# Shaping a minibinder against the hydrolase TatD

The surface in question belongs to TatD, a bacterial hydrolase. It runs along a helical face bearing leucines and phenylalanines, then across an exposed β-strand edge to a polar loop. A 74-residue minibinder covers it with helices, loops and a strand of its own.

Target sequence: MYKDEKIANYSQEHKDKIIGSRKKLQEFFFKSQLLLAKEHKLPVIIHNRDSKEDVLRILKEIDYKNFIFHCYSENLEYAEKLIAFSDICKISFS

Starting binder: MTIEELEALRERLLDAFRAFAYENGLAANVEKAYEKMKRRMEKIFLRMGEDGDAVIHIDVDGDWDDILDLIPDN

Predicted structure:
Amino acid sequence: MYKDEKIANYSQEHKDKIIGSRKKLQEFFFKSQLLLAKEHKLPVIIHNRDSKEDVLRILKEIDYKNFIFHCYSENLEYAEKLIAFSDICKISFS
Amino acid sequence: MTIEELEALRERLLDAFRAFAYENGLAANVEKAYEKMKRRMEKIFLRMGEDGDAVIHIDVDGDWDDILDLIPDN
């Protein structure tokens, strides 16, 4: 509520900075946790709504295959790409 | 993995986040951003007790607005 009012008064440059920083922050957090999981061989549970392309790209970049997609809502084609990348991954629909 | 080892891992992530914050528009508010990220790290789900299988739970599209609000308009 207050956020929408606050953002409405932001300069366009500030709005663009926030959008760019959100993407970088999401990527930083995801990459950092994947690296930690890889170092310690921990399974990763991934909940994703709107970032499927970045998620798969980063999983391949870090090269980590021990993951579980939770509450899967993507299509069959994307699931096939996940399975082609990782033969040990799990996809959960609940 | 022990609770102490888990806390050390979280601290390594938080230290990396401090550097990230300096480089990404949060330099004026690094300590506030750090504390907000620390509270988020408390939500990391880890399961122990079924023979030590720890799990990292990642919500990729999590709401970052409380941290992003710390970026000044300048």

Nothing here is measured in the laboratory: all structures and effects on binding are computational predictions.

At the start, the binder's first helix lies across target Leu25, Phe28 and Leu36, while its strand pairs with the target's through backbone hydrogen bonds. Its third helix and tail reach toward the target's N-terminal region. Each trial mutates the best design so far, the incumbent, and is compared with it. Mutations always refer to the binder.

## Trial 1: Ile56→Leu + Gly62→Glu

Ile56→Leu + Gly62→Glu is predicted to improve binding. On the binder's strand, Leu56 keeps the backbone pairing and the packing against target Gln33, Ala37 and Leu42, giving up target Leu36. Gly62 had no steady partner, whereas Glu62 hydrogen-bonds through its backbone to target Gln26, and binder Asp63 gains a backbone bond to target Arg22. Replacing flexible glycine may settle this loop, although neither mutation is tested alone. Both carry forward.

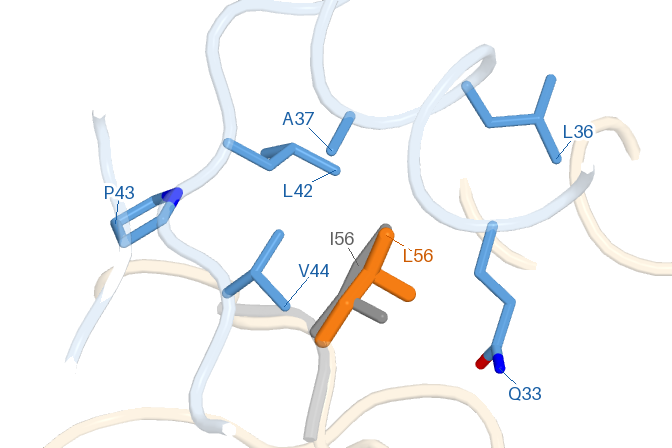
Ile56→Leu near target Gln33, Ala37 and Leu42, with the old side chain gray, the new one orange and target residues blue. In every panel, a dashed line is a polar contact in that particular model; the text goes by what most predictions agree on, which may be fewer bonds.

## Trial 2: Val55→Leu + Val60→Leu

Predicted affinity decreases sharply with Val55→Leu + Val60→Leu. These positions flank the binder's strand. Leu55 retains valine's partners, target Pro43 and Ile45. Leu60 still meets target Phe30 and Val55 and adds target Ile46 and Asn48, but binder Asp59 loses its salt bridge to target Arg49. The extra bulk may nudge the strand out of position. The incumbent stays.

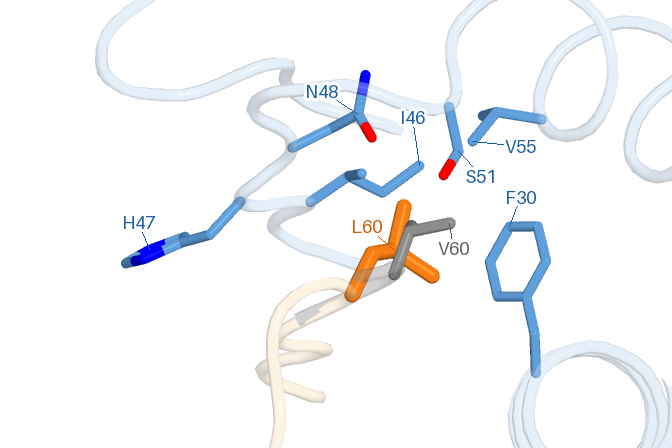
Val60→Leu among target Phe30, Ile46, Asn48 and Val55.

## Trial 3: Met1→Lys + Val60→Ile + Asp65→Gln

Met1→Lys + Val60→Ile + Asp65→Gln is predicted to impair binding severely. Lys1 abandons methionine's contacts with target His40 and Leu42. In the third helix, neutral Gln65 trades salt bridges to target Lys3 and Arg22 for a hydrogen bond to target Tyr2. Ile60 reaches additional residues much as leucine did, and the bridge to target Arg49 again disappears. Any of these changes could contribute.

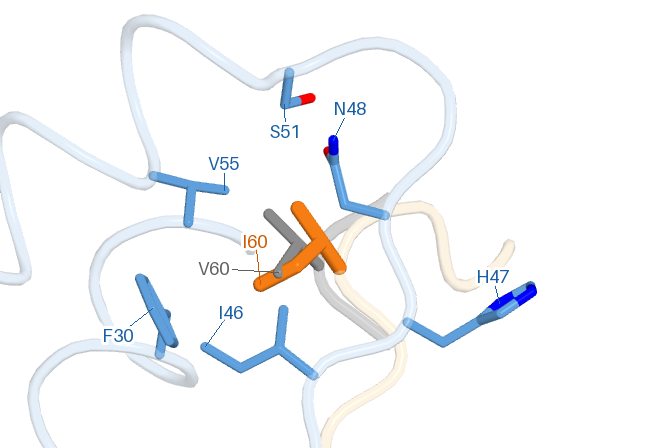
Val60→Ile beside target Phe30, Ile46, Asn48 and Val55.

## Trial 4: Phe20→Tyr + Ile58→Glu

With Phe20→Tyr + Ile58→Glu, predicted affinity decreases greatly. The complex has no reliable modelled arrangement, so only the old contacts can guide us. Binder Phe20 rests on target Lys24, Leu25 and Phe28, and binder Ile58 on target Phe30, Gln33 and Val44. Burying a carboxylate in that largely nonpolar site is the likelier problem, though tyrosine's added hydroxyl cannot be cleared.

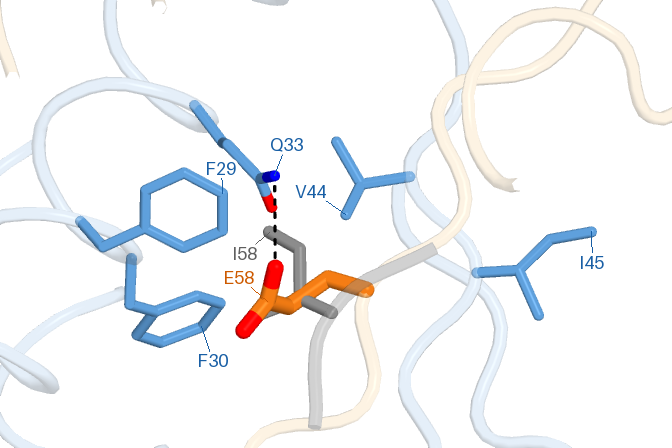
Ile58→Glu with target Phe30, Gln33 and Val44.

## Trial 5: Phe17→Val + Val60→Ala + Asp73→Leu

Phe17→Val + Val60→Ala + Asp73→Leu brings a large decrease in predicted affinity. In the first helix, Val17 touches target Phe29 instead of Leu25 and Phe28. Ala60 keeps target Phe30 but no longer reaches target Val55. In the tail, Leu73 loses the hydrogen bond to target Ser11 while gaining contact with target Tyr10 and a backbone bond to target His14. Shrinking two hydrophobic side chains plausibly leaves the interface underfilled.

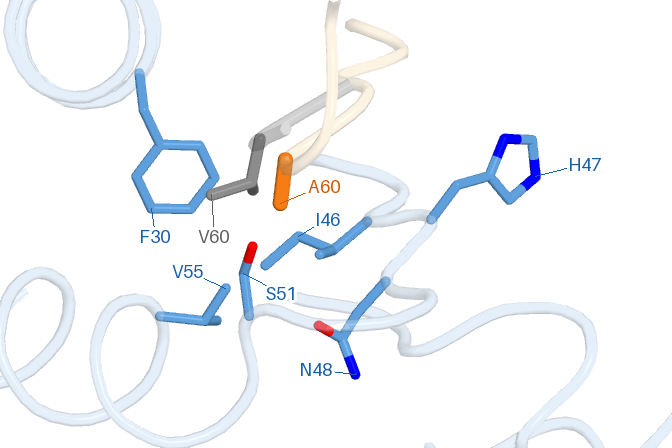
Val60→Ala near target Phe30 and Val55.

## Trial 6: Asp61→Val + Trp64→Phe

Asp61→Val + Trp64→Phe is predicted to impair binding. Binder Asp61 accepts hydrogen bonds from the backbone of target Arg49 and Asp50 and also bonds to target Ser51. Valine's side chain can do none of this and only grazes the loop. Phe64 preserves tryptophan's packing on target Leu25 and Phe29, adding Gln26. The lost polar network is therefore the more apparent cost, even though aspartate sits near a like charge, target Asp50.

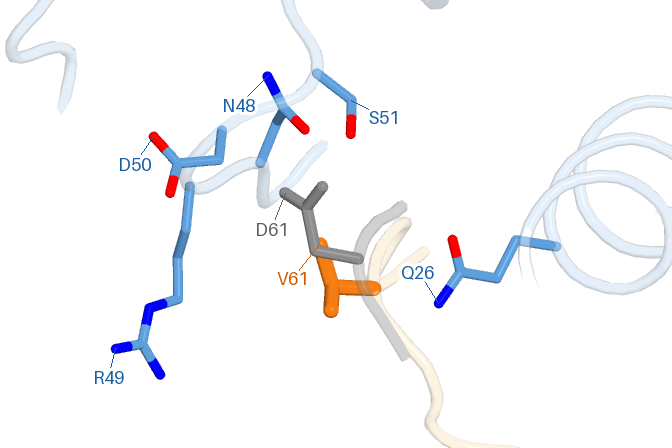
Asp61→Val at the target loop containing Arg49, Asp50 and Ser51.

## Trial 7: Val60→Leu + Ile71→Val

Predicted affinity decreases for Val60→Leu + Ile71→Val. Leu60 adds target Asn48 and a backbone bond to target Gln26, yet binder Asp59 once more lets go of target Arg49. In the tail, Ile71 spanned target His14, Lys17 and Ile18, while the shorter valine reaches only Ile18. Every enlargement at position 60 so far accompanies the same broken salt bridge, which suggests a tight fit there.

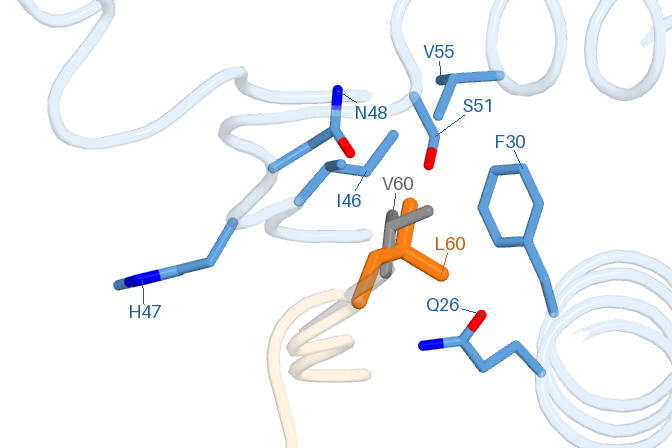
Val60→Leu with target Gln26, Phe30, Asn48 and Val55.

## Trial 8: Met1→Ile + Arg12→Leu + Phe20→Ala

Met1→Ile + Arg12→Leu + Phe20→Ala is predicted to impair binding greatly, and no trustworthy bound structure emerges. Leucine cannot reproduce binder Arg12's salt bridge to target Glu39, and alanine lacks the ring that covered target Lys24, Leu25 and Phe28. Isoleucine also alters the terminal contact with target His40 and Leu42. The first helix probably loses too much support, but this remains inference.

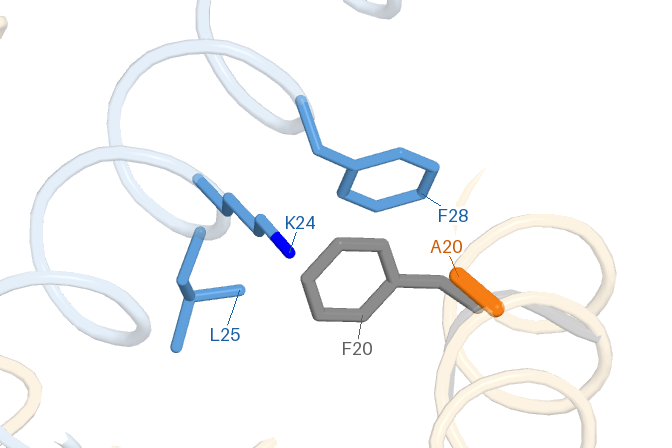
Phe20→Ala laid onto the incumbent's pose, beside target Lys24, Leu25 and Phe28.

## Trial 9: Arg12→Lys + Leu13→Ala + Phe20→Leu

Under Arg12→Lys + Leu13→Ala + Phe20→Leu, predicted affinity decreases steeply. All three positions lie in the first helix. Lys12 only brushes target Glu39, with no salt bridge, and Ala13 scarcely reaches target Leu36, on which leucine rested. Leu20 keeps target Phe28 but loses Lys24 and Leu25. Staying hydrophobic may not suffice when the side chains cover less surface.

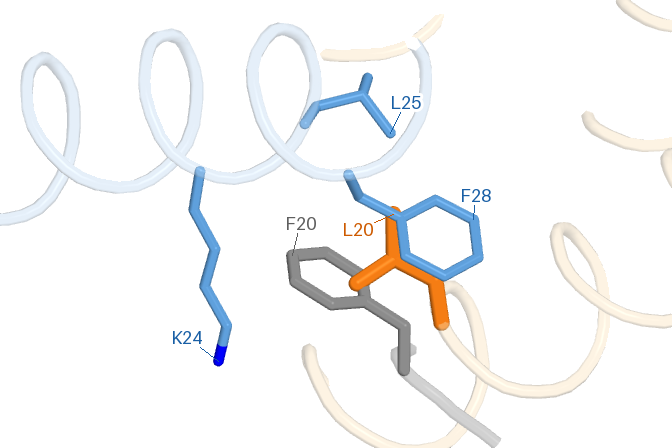
Phe20→Leu opposite target Lys24, Leu25 and Phe28.

## Trial 10: Leu9→Met + Ala54→Pro + Asp69→Glu

Leu9→Met + Ala54→Pro + Asp69→Glu is predicted to improve binding. Where Leu9 touched target His40, the longer, flexible methionine also reaches target Leu36 and Leu42. Just before the binder's strand, Pro54 turns a glancing contact with target Leu42 into steady packing and may stiffen the loop. Glu69 actually loses a salt bridge to target Lys6 and a hydrogen bond to target Tyr10. Better hydrophobic packing plausibly outweighs that loss, though individual credit is unresolved. All three join the incumbent.

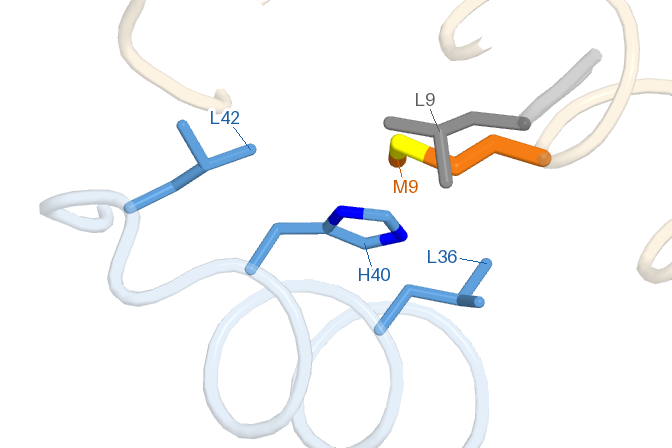
Leu9→Met among target Leu36, His40 and Leu42.

## Trial 11: Ala16→Arg + Asp61→Phe + Ile71→Met

A large decrease in predicted affinity follows Ala16→Arg + Asp61→Phe + Ile71→Met. The binder's placement is too uncertain for new contacts to be read. Arginine introduces bulk and charge where alanine met target Phe28, phenylalanine removes the carboxylate serving target Arg49, Asp50 and Ser51, and methionine reshapes the contact with target His14, Lys17 and Ile18. These disturbances at separate sites may add up.

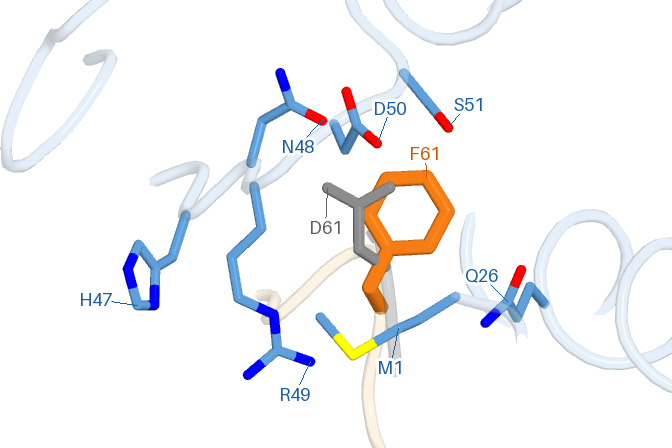
Asp61→Phe near target Arg49, Asp50 and Ser51.

## Trial 12: Leu26→Met + Ile71→Met

Leu26→Met + Ile71→Met is predicted to impair binding. Binder position 26, in a loop, has no steady target partner before or after. Met71 moves to target Ser21, surrendering isoleucine's packing on target His14, Lys17 and Ile18 and its backbone bond to His14. Binder Asp65 also loses its bridge to target Lys3. Displacement of the tail is the likelier explanation.

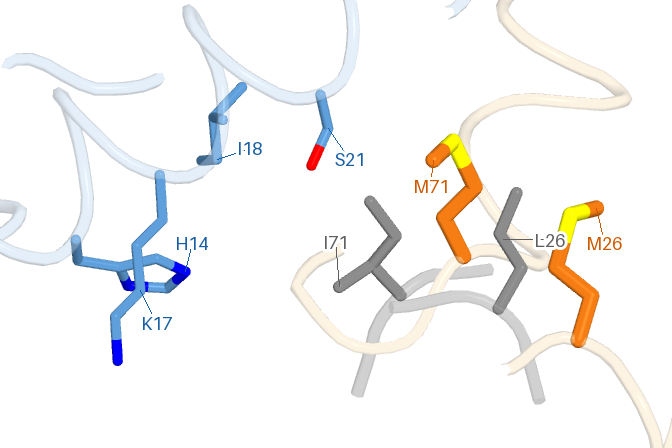
Ile71→Met and Leu26→Met, with target His14, Lys17, Ile18 and Ser21.

## Trial 13: Val60→Ala + Asp61→Phe

For Val60→Ala + Asp61→Phe, predicted affinity decreases substantially. Ala60 retains target Phe30 and the backbone pairing with target His47 but loses target Asn48 and Val55. Phe61 finds broad packing, including target Gln26, Glu27 and Phe30, while giving up aspartate's hydrogen bonds to the target's polar loop. The new surface contact apparently cannot replace the original fit of these neighboring residues.

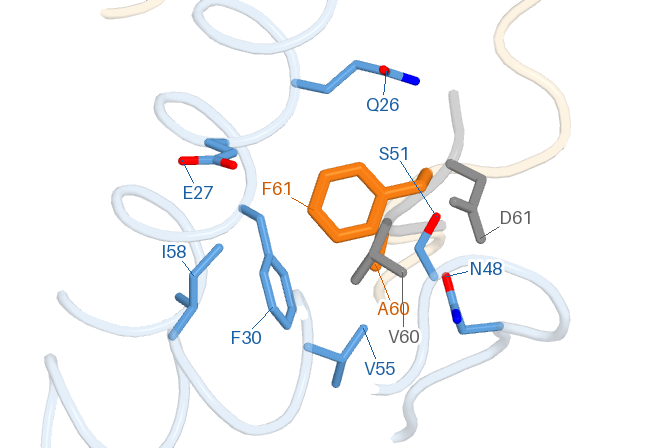
Asp61→Phe and Val60→Ala among target Gln26, Glu27, Phe30, Ser51 and Val55.

## Trial 14: His57→Thr + Asp63→Gly

His57→Thr + Asp63→Gly is predicted to impair binding strongly. On the strand, Thr57 contacts target Ile45 just as histidine did. Gly63 loses the backbone bond to target Arg22, and binder Asp59 and Asp61 lose a salt bridge and a backbone bond, respectively, to target Arg49. Glycine may loosen the whole loop, echoing trial 1 in reverse, although a contribution from threonine remains possible.

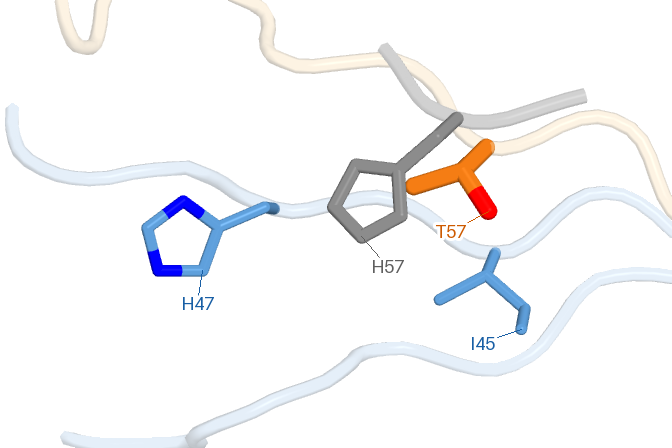
His57→Thr beside target Ile45 and His47.

## Trial 15: Phe17→Thr + Asp61→Phe + Asp73→Pro

Predicted affinity decreases heavily with Phe17→Thr + Asp61→Phe + Asp73→Pro. Like valine before it, Thr17 exchanges target Leu25 and Phe28 for Phe29. Phe61 again replaces hydrogen bonds with packing around target Phe30, and Pro73 keeps target His14 but loses the bond to target Ser11. Binder Ile58 also loses its backbone pairing with target Ile45, suggesting that the disruption extends into the strand.

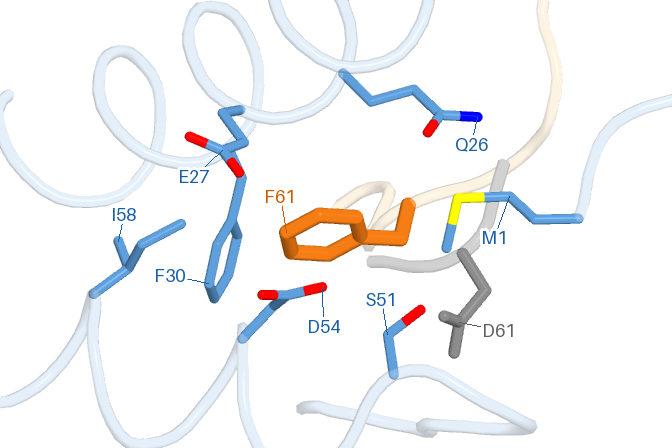
Asp61→Phe near target Gln26, Glu27, Phe30 and Ser51.

## Trial 16: Ala16→Arg + Glu23→Arg + Lys43→Arg

Ala16→Arg + Glu23→Arg + Lys43→Arg is predicted to impair binding. Arg16 maintains contact with target Phe28 and adds a hydrogen bond to target Ser32. Helical binder positions 23 and 43 have no steady target contacts in either form. Farther away, binder Met1 and Met9 both lose target Leu42. A small shift of the first helix could be responsible, but the local contacts do not explain the outcome.

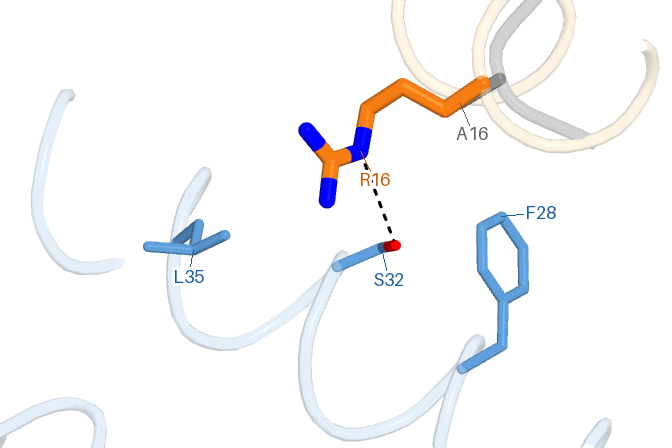
Ala16→Arg with target Phe28, Ser32 and Leu35.

## Trial 17: Ala16→Ser + Phe20→Ile

With Ala16→Ser + Phe20→Ile, predicted affinity decreases. The more polar Ser16 hardly meets target Phe28, on which alanine rested. Ile20 retains that ring but, like leucine, misses target Lys24 and Leu25. Binder Asn24 gains contacts with target Ser21 and Lys24, while binder Met9 loses target His40 and Leu42. Reduced hydrophobic coverage along the helix is a reasonable reading.

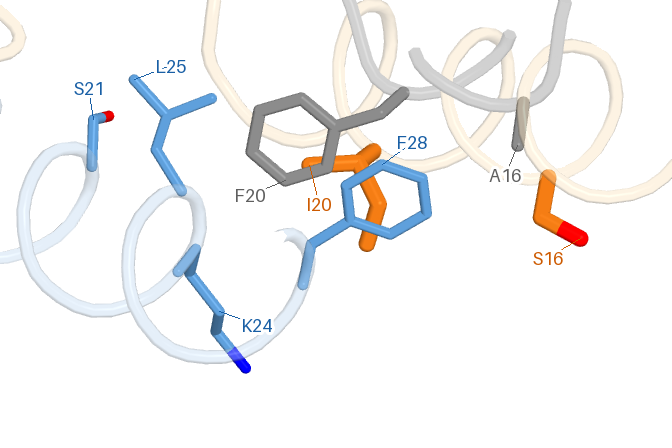
Phe20→Ile and Ala16→Ser facing target Lys24, Leu25 and Phe28.

## Trial 18: Asn24→Val + Pro54→Glu + Glu62→Tyr

Asn24→Val + Pro54→Glu + Glu62→Tyr is predicted to impair binding. Among these loop positions, Val24 firms up a faint contact with target Lys24, and Tyr62 adds target Phe29 while keeping the backbone bond to target Gln26. Glu54, however, only skims target Leu42, which binder Met9 also loses. That weakened patch, along with lost bonds to target Arg22 and Arg49, may outweigh the gains.

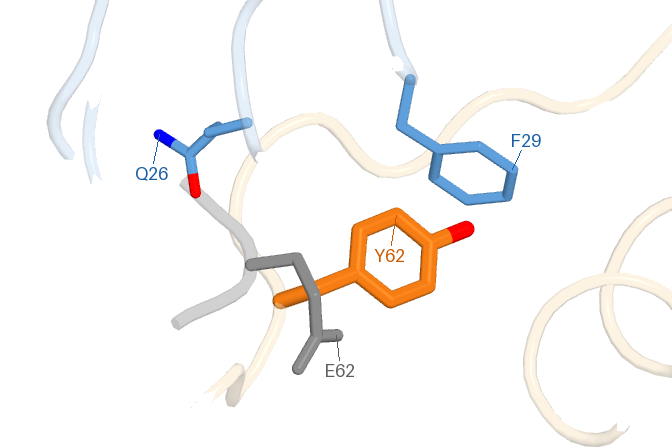
Glu62→Tyr beside target Gln26 and Phe29.

## Trial 19: Arg12→Lys + Asp73→Glu

Arg12→Lys + Asp73→Glu leaves predicted affinity essentially unchanged. Both mutations conserve charge. This time Lys12 holds the salt bridge to target Glu39 and also touches target Leu36, so lysine does not inevitably break the bridge as in trial 9. Glu73 keeps target Ser11 and His14, adding a bond to the Ser11 backbone, while binder Asp65 loses target Lys3. The incumbent is retained.

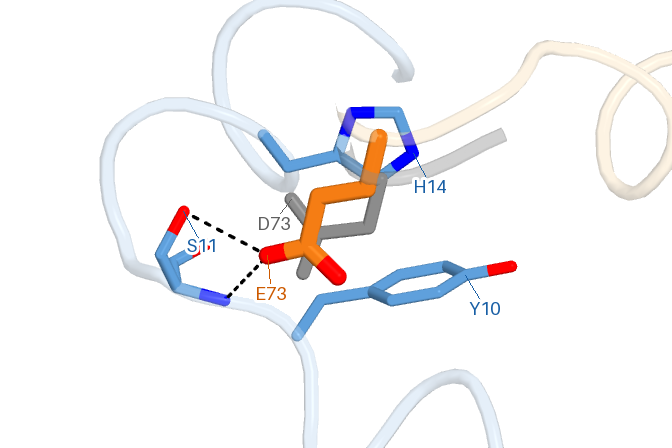
Asp73→Glu near target Tyr10, Ser11 and His14.

## The resulting design

The best design overall comes from trial 10 and carries Leu9→Met + Ala54→Pro + Ile56→Leu + Gly62→Glu + Asp69→Glu. Its predicted binding is much improved over the start, and its interface is modelled with confidence.

Final binder: MTIEELEAMRERLLDAFRAFAYENGLAANVEKAYEKMKRRMEKIFLRMGEDGDPVLHIDVDEDWDDILELIPDN

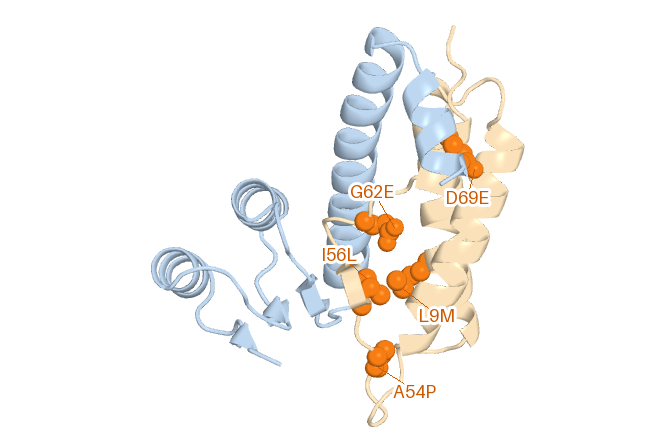
The final complex, with the target pale blue, the binder pale orange and side chains that differ from the start as orange spheres.

## What this target wants from a binder

Because mutations come in groups, preferences at single positions are inferences. On the target's helical face, the predictions favor phenylalanines at binder positions 17 and 20 over target Leu25 and Phe28, with small, nonpolar Ala16 alongside. Binder Met9, Leu13 and Pro54 cover the patch around target Leu36, His40 and Leu42. Position 12 suits a positive charge facing target Glu39.

At the strand edge, the predictions favor intact backbone pairing, hydrophobic binder residues at 56 and 58, and valine at 60, where both larger and smaller replacements accompany decreases. Binder Asp59 and Asp61 supply a salt bridge and hydrogen bonds to the target's Arg49 loop. Beyond them, binder Trp64 covers target Leu25 and Phe29, Asp65 pairs with target Lys3 and Arg22, and Ile71 fits against target His14, Lys17 and Ile18. An acidic residue at binder position 73 can bond to target Ser11.

The predictions argue against shrinking the first helix's aromatic residues, placing charge at binder position 58, making position 61 hydrophobic, or putting glycine at 62 or 63. They favor added contacts only where the existing packing and hydrogen bonds largely survive.